# Nanobody design review: sulfur carrier protein ThiS

The target is the sulfur carrier protein ThiS from Paludibaculum.

Target sequence: MPIKVNGEDRIVPAGLNIRQLLAHLGLDSGRVAVELNREIVRKPDWESTAVESGASLEIVTFVGGGSR

Starting nanobody, numbered sequentially along the chain: QVQLVESGGGSVQAGGSLRLSCAASGQTLSRYEVGWFRQAPGKEREGVAALFDFDGSTYYADSVKGRFTVSLDNAKNTVYLQMNSLKPEDTALYYCAAHRYRLDSSGTLHNEDYWGQGTQVTVSA

This is the structural model for those sequences.
């Protein structure tokens, strides 16, 4: 199904929630923030939030926190 | 790094067939998610077909289901789009794209996105 990720067109499997999509993209081991259709989705809500065709995701990595 | 070159476009009458090729160099496509996109004049680019590396499953846009088939030839490092029963509304510039995220040993996330220059498909009534 077609979506945008960080402004780029991508085709991903259908029927994924945010956690599954991040795992598909290889991002589940990183510290990331997710905005779905201009709305922040916090990590506890990732498994309950489905990604639909035409969605726009912004995924950014955190720096800091544990880097000391 | 990957370079993608599309070929096989052209002009055809409605009901005809074309096979697009996307030849890759630099790395094997089996390490990437590969898809076909198209853009008609005055319209946004749309996803047409894709092949997923994890299980070999496919995606097709509703407008092309049953008419288009995507396939991968690993030996030639080439992705194909077989387009049958072509319609005038299939007229567009067709792009192949390969992408993946890669997390390096320092923890930096790399978004690897490669696009071809496109090949024109024109379907006359």
């Amino acid at each position: 199904m077609p979506i945008k990720v960080n402004g780029e067109d991508r085709i991903v499997p259908a029927g994924l929630n945010i956690r599954q999509l991040l795992a598909h993209l290889g991002l589940d081991s990183g510290r990331v923030a997710v905005e779905l259709n201009r709305e922040i989705v916090r990590k506890p809500d990732w498994e309950s939030t489905a990604v639909e065709s035409g969605a726009s995701l912004e995924i950014v990595t955190f720096v800091g926190g544990g880097s000391r | 790094q990957v370079q993608l070159v599309e070929s096989g476009g052209g002009s055809v009458q409605a009901g005809g067939s074309l096979r697009l090729s996307c030849a890759a160099s630099g790395q094997t496509l089996s390490r990437y998610e590969v898809g076909w996109f198209r853009q008609a004049p005055g319209k946004e680019r749309e996803g047409v077909a894709a092949l997923f590396d994890f299980d070999g499953s496919t995606y097709y846009a509703d407008s092309v289901k049953g008419r288009f088939t995507v396939s991968l030839d690993n030996a030639k490092n080439t992705v194909y789009l077989q387009m049958n029963s072509l319609k005038p509304e299939d007229t567009a510039l067709y792009y192949c794209a390969a992408h993946r995220y890669r997390l390096d040993s320092s923890g930096t996330l790399h978004n690897e996105d490669y696009w071809g220059q496109g090949t024109q498909v024109t379907v006359s009534a």

All structures and outcomes here are computed predictions about the binding interface, not measurements.

## Design 1

Mutating binder Tyr101 to Leu and Asp113 to Asn is predicted to be favorable. The starting nanobody has no reliable placement on ThiS, but now CDR3 settles with Leu101 against target Leu25 and Leu27, and Asn113 against target Glu8. Leucine plausibly suits that hydrophobic patch, while asparagine may relieve repulsion between two acids. Both mutations carry forward as the running best.

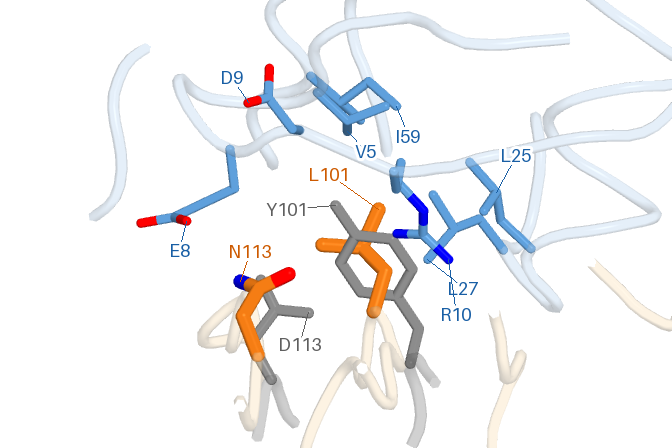
Binder Tyr101 to Leu and Asp113 to Asn, old side chains gray and new ones orange, with target Glu8, Leu25 and Leu27 in blue. Throughout, dashed lines are the polar contacts of just the one model drawn; only those that persist from model to model count as bonds in the text.

## Design 2

With Phe52 to His and Leu101 to Ile, the binder's predicted affinity falls. Phe52, in CDR2, normally lies against target Ile11, Val12 and Pro13, whereas the mutant cannot be placed reliably. Histidine may be too polar there, or the branching of isoleucine may fit target Leu25 and Leu27 poorly.

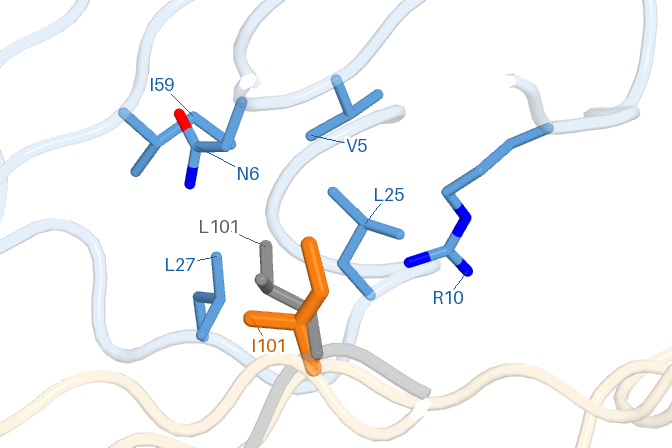
Binder Leu101 to Ile, with target Val5, Leu25 and Leu27.

## Design 3

The binder variant with Arg100 to Glu and Leu103 to Phe shows a computed loss in affinity. In the running best, Arg100 only grazes target Arg10, and Leu103 brushes target Leu27, Arg31 and Thr61. The variant has no dependable binding mode, which these light contacts do not explain.

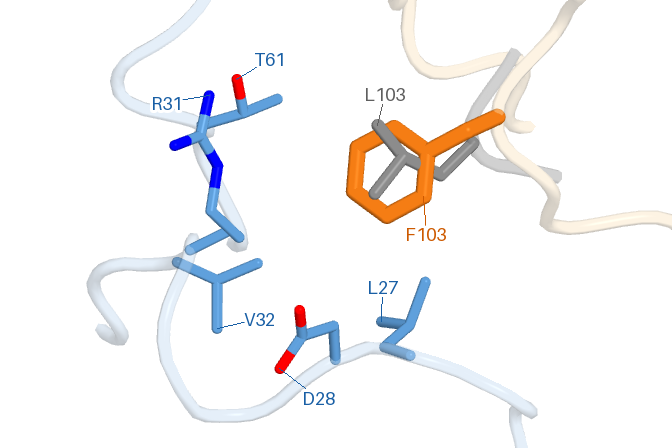
Binder Leu103 to Phe, with target Leu27, Arg31 and Thr61.

## Design 4

Judged against the running best, a binder with His99 to Thr and Leu103 to Tyr has a looser predicted hold. The mutations replace a ring resting on target Arg10 and enlarge a side chain near target Leu27, Arg31 and Thr61. The resulting complex is too uncertain to reveal the cause.

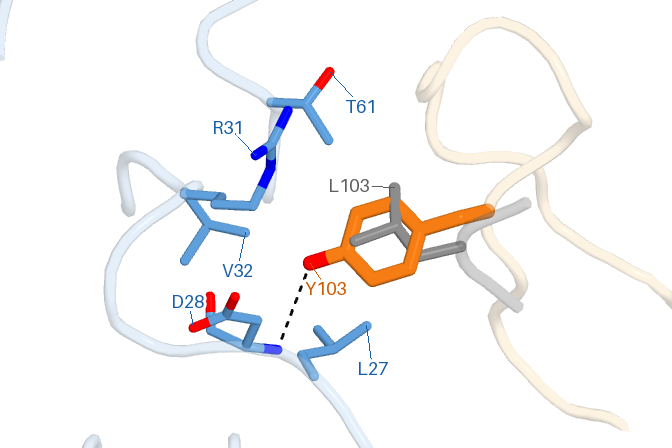
Binder Leu103 to Tyr, with target Leu27, Asp28 and Thr61.

## Design 5

In the binder with Glu33 to Leu and His99 to Leu, modelled binding is greatly diminished. Glu33, in CDR1, ordinarily forms a salt bridge with target Arg10 and a hydrogen bond to target His24, while His99 leans on the same arginine. Leucines offer neither charge nor side-chain hydrogen bonds, which may be why no clear placement emerges.

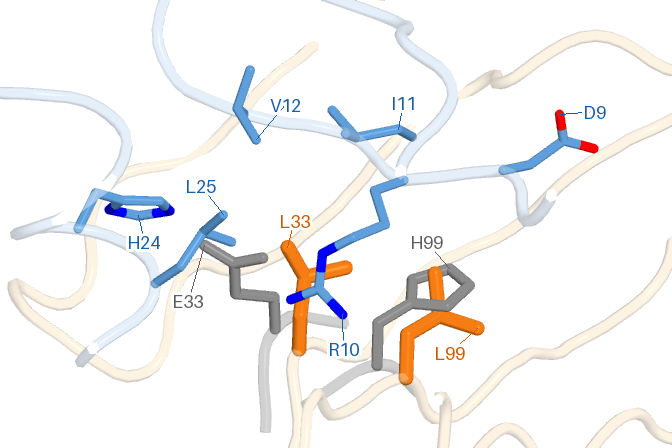
Binder Glu33 to Leu and His99 to Leu, with target Arg10 and His24.

## Design 6

The binder is modified through Glu33 to Asp and Phe52 to Asp, and its predicted affinity falls sharply. Its position on ThiS becomes uncertain. Asp33 keeps the charge but may be too short to reach target Arg10 and His24, and Asp52 would bring a charge to nonpolar target Ile11, Val12 and Pro13.

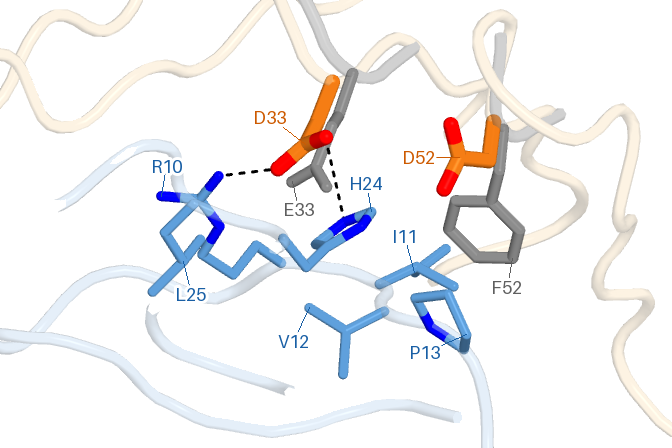
Binder Glu33 to Asp and Phe52 to Asp, with target Arg10, Ile11, Pro13 and His24.

## Design 7

Together, binder His99 to Thr, Leu103 to Tyr and Leu109 to Ile are predicted to be favorable. Thr99 keeps the contact with target Arg10. Tyr103 turns light contacts into packing against target Leu27 and Thr61, and hydrogen bonds to the backbone of target Asp28. Ile109 retains target Ile59 and Thr61 while adding Leu27 and Val60. Elsewhere, binder Leu101 gains target Val5, and binder Asn113 leaves target Glu8.

Only Leu109 to Ile separates this design from design 4, so it makes the difference in this background, probably by filling the hydrophobic surface better. All three mutations carry forward.

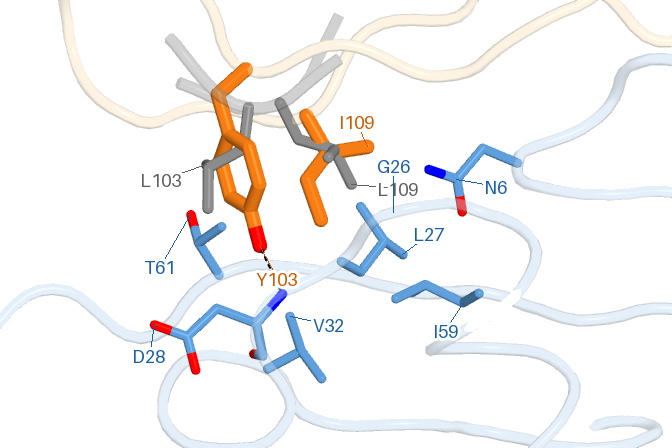
Binder Leu109 to Ile and Leu103 to Tyr, with target Leu27, Asp28, Ile59 and Thr61.

## Design 8

With Phe54 to Ile and Gly107 to His, the binder's expected affinity drops steeply. In the running best, Phe54 touches target Pro13 and the Gly107 backbone hydrogen bonds to target Thr61. The mutant finds no convincing placement. Glycine permits backbone shapes that other residues resist, so histidine may distort the loop, though losing the Phe54 ring could also matter.

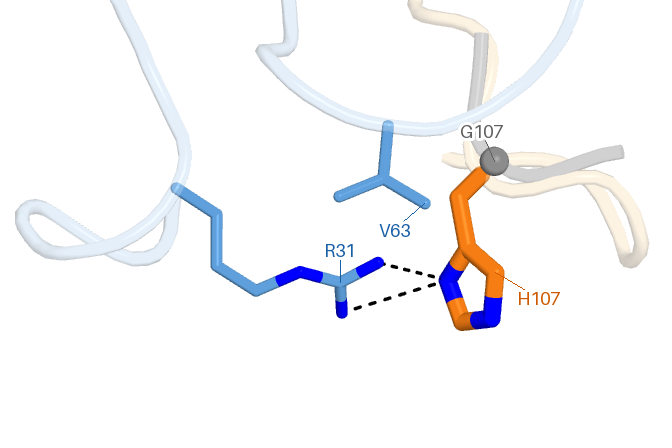
Binder Gly107 to His, with target Arg31 and Val63.

## Design 9

The binder variant with Thr99 to Tyr and Ile109 to His shows a predicted loss in affinity. Tyr99 stays on target Arg10 and adds a hydrogen bond to the target Ile11 backbone. His109 keeps isoleucine's neighbours and hydrogen bonds to target Asn6, Thr61 and the Ile59 backbone. Binder Asn113 also regains target Glu8.

However, binder Glu33 loses its salt bridge to target Arg10, and binder Leu101 and Tyr103 lose target Val5 and Thr61, respectively. The new hydrogen bonds apparently do not repay those losses.

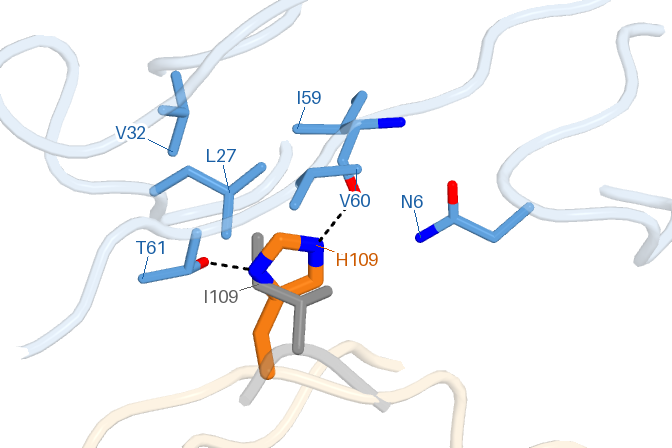
Binder Ile109 to His, with target Asn6, Ile59 and Thr61.

## Design 10

Against the running best, a binder with Glu33 to Tyr, Leu101 to Met and Gly107 to His has a far looser modelled hold. No trustworthy complex emerges. The mutations remove the charge paired with target Arg10, alter the side chain covering target Val5, Leu25 and Leu27, and replace the glycine bonded to target Thr61. Any of these could contribute.

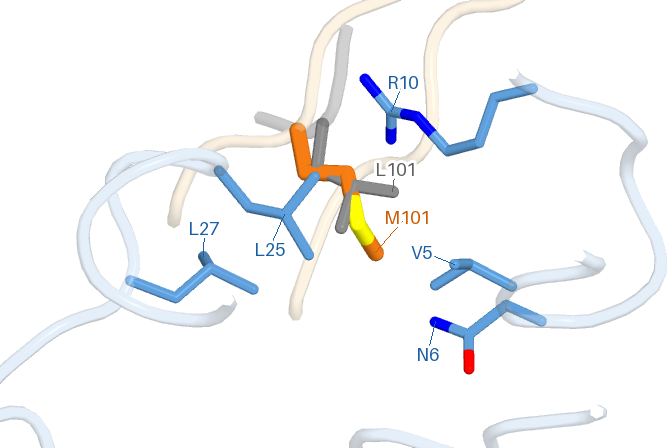
Binder Leu101 to Met, with target Val5, Leu25 and Leu27.

## Design 11

In the binder with Leu101 to Phe and Ile109 to Phe, predicted binding is diminished. Both rings keep the old hydrophobic partners, Phe101 adds target Arg10, and binder Asn113 returns to target Glu8. Yet binder Thr99 loses target Arg10, binder Tyr103 loses target Thr61, and the backbone bond from binder Gly107 moves from target Thr61 to Arg31. The extra bulk seems to displace CDR3.

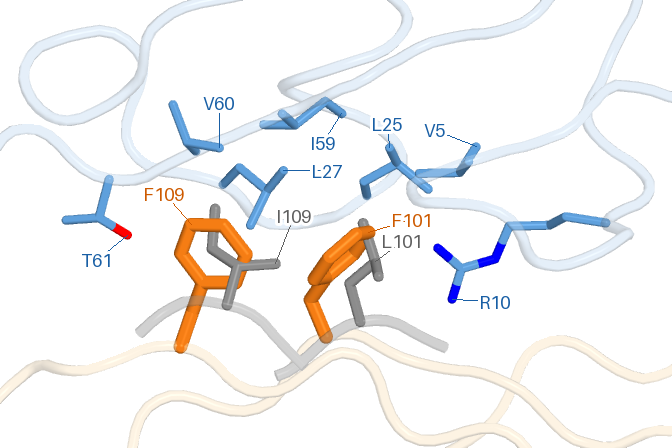
Binder Ile109 to Phe and Leu101 to Phe, with target Leu25, Leu27, Ile59 and Thr61.

## Design 12

The binder is altered through Arg100 to Asn, Tyr103 to Gly and Asn111 to Glu, and its computed affinity falls sharply. Its placement is unresolved. Arg100 has little contact to lose, but Gly103 gives up the ring lying on target Leu27 and Thr61. Asn111 normally hydrogen bonds to the target Val5 backbone beside target Glu8, which may repel a glutamate.

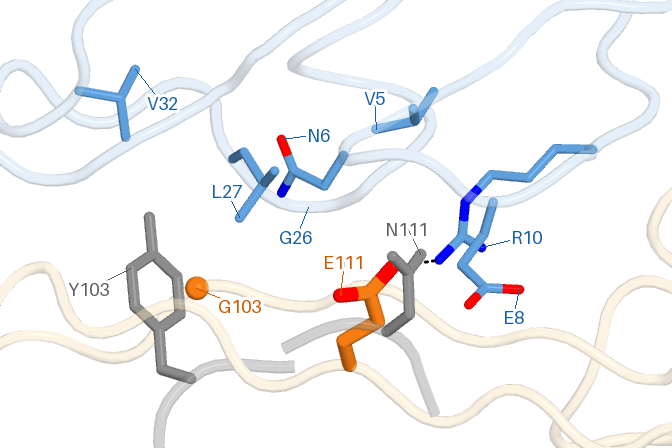
Binder Asn111 to Glu and Tyr103 to Gly, with target Val5, Glu8 and Leu27.

## Design 13

Mutating binder Asp55 to Gly and Thr108 to Arg is computed to be favorable. Before and after, position 55 makes no consistent target contact and position 108 only skims target Thr61, so direct contacts do not explain the gain. Binder Phe52 gains target His24 while binder Phe54 leaves target Pro13, suggesting that CDR2 shifts. Both mutations carry forward.

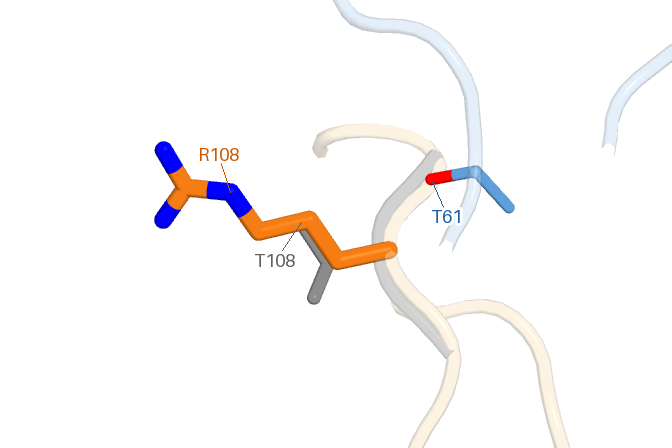
Binder Thr108 to Arg, with target Thr61.

## Design 14

With Phe52 to Tyr and Gly107 to Arg, the binder's predicted affinity falls greatly. The mutant has no well-defined binding mode. A hydroxyl may fit poorly where Phe52 meets target Ile11, Val12, Pro13 and His24, and arginine may disturb the backbone bond to target Thr61.

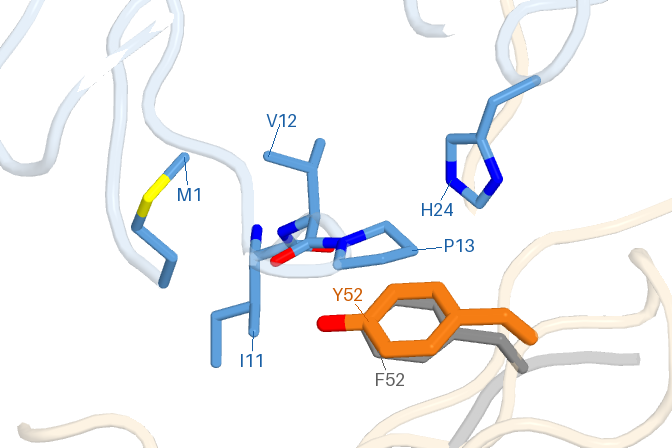
Binder Phe52 to Tyr, with target Met1, Ile11, Pro13 and His24.

## Design 15

The binder variant with Phe52 to Tyr, Tyr103 to Arg and Gly107 to Ala shows a large predicted loss in affinity. Placement is again uncertain. Even alanine may be too much for the loop near target Thr61, but the hydroxyl at 52 and the loss of the ring against target Leu27 are also plausible causes.

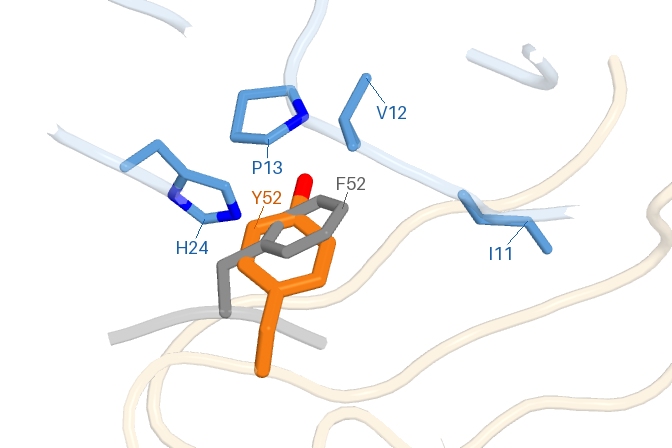
Binder Phe52 to Tyr, with target Ile11, Val12, Pro13 and His24.

## Design 16

Judged against the running best, a binder with Tyr59 to Trp and Glu112 to Asp has a firmer predicted hold. Like the tyrosine, Trp59 lies against target Met1, Pro2 and Ile11, and its larger ring may cover them better. Neither acid at 112 makes a lasting target contact, though neighbouring binder Asn111 gains a hydrogen bond to the target Asn6 backbone. Either mutation could be responsible, and both are kept.

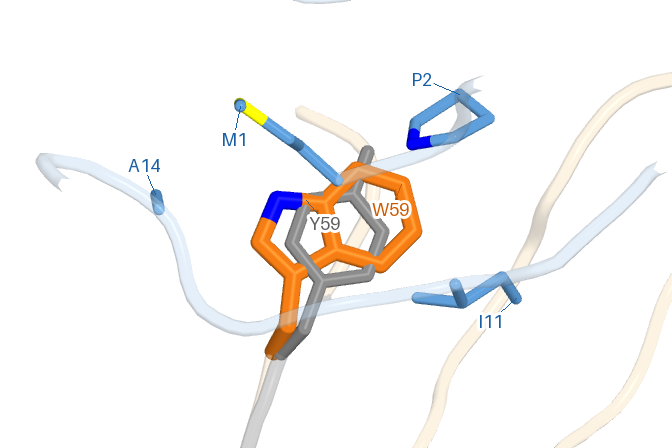
Binder Tyr59 to Trp, with target Met1, Pro2 and Ile11.

## What ThiS wants from a binder

Design 16 is the overall best. It is predicted to bind far better than the start, with moderate confidence in its interface.

Final sequence: QVQLVESGGGSVQAGGSLRLSCAASGQTLSRYEVGWFRQAPGKEREGVAALFDFGGSTWYADSVKGRFTVSLDNAKNTVYLQMNSLKPEDTALYYCAATRLRYDSSGRIHNDNYWGQGTQVTVSA

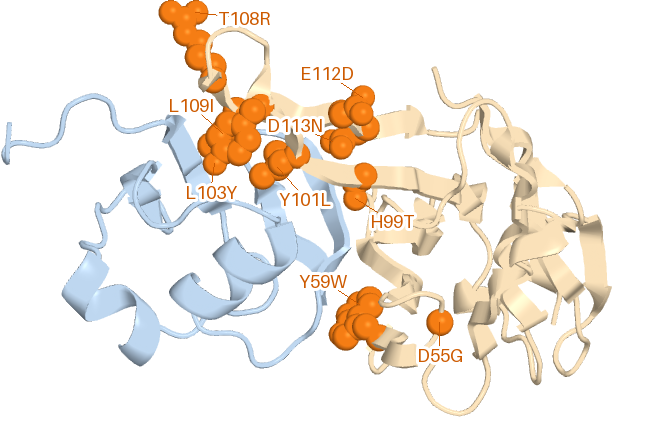
The final complex, with the target pale blue, the binder pale orange and side chains that differ from the start as orange spheres.

The predictions favor medium-sized aliphatic side chains in CDR3: Leu101 on target Val5 and Leu25, and Ile109 on target Leu27 and Ile59. Alongside Ile109, they accept Tyr103, which reaches target Leu27 and the Asp28 backbone. In CDR2 they favor hydrophobic aromatics, with Phe52 on target Ile11, Val12, Pro13 and His24, and Trp59 on target Met1, Pro2 and Ile11.

The favored polar contacts centre on target Arg10, which pairs with binder Glu33 and meets binder Thr99 and Asn111. Neutral amides at binder 111 and 113 sit by target Glu8, and the binder Gly107 backbone bonds to target Thr61. Binder Phe37 and Ala50 touch target Ile11, and binder Arg45 forms a salt bridge with target Asp9, though these three remain untested.

The predictions disfavor replacing binder Glu33, Phe52 or Gly107, putting phenylalanine at both 101 and 109, placing an acid at 111, and gaining hydrogen bonds at the cost of the salt bridge and packing. Each of these cautions rests on combined mutations, so the cost at any single position remains an inference.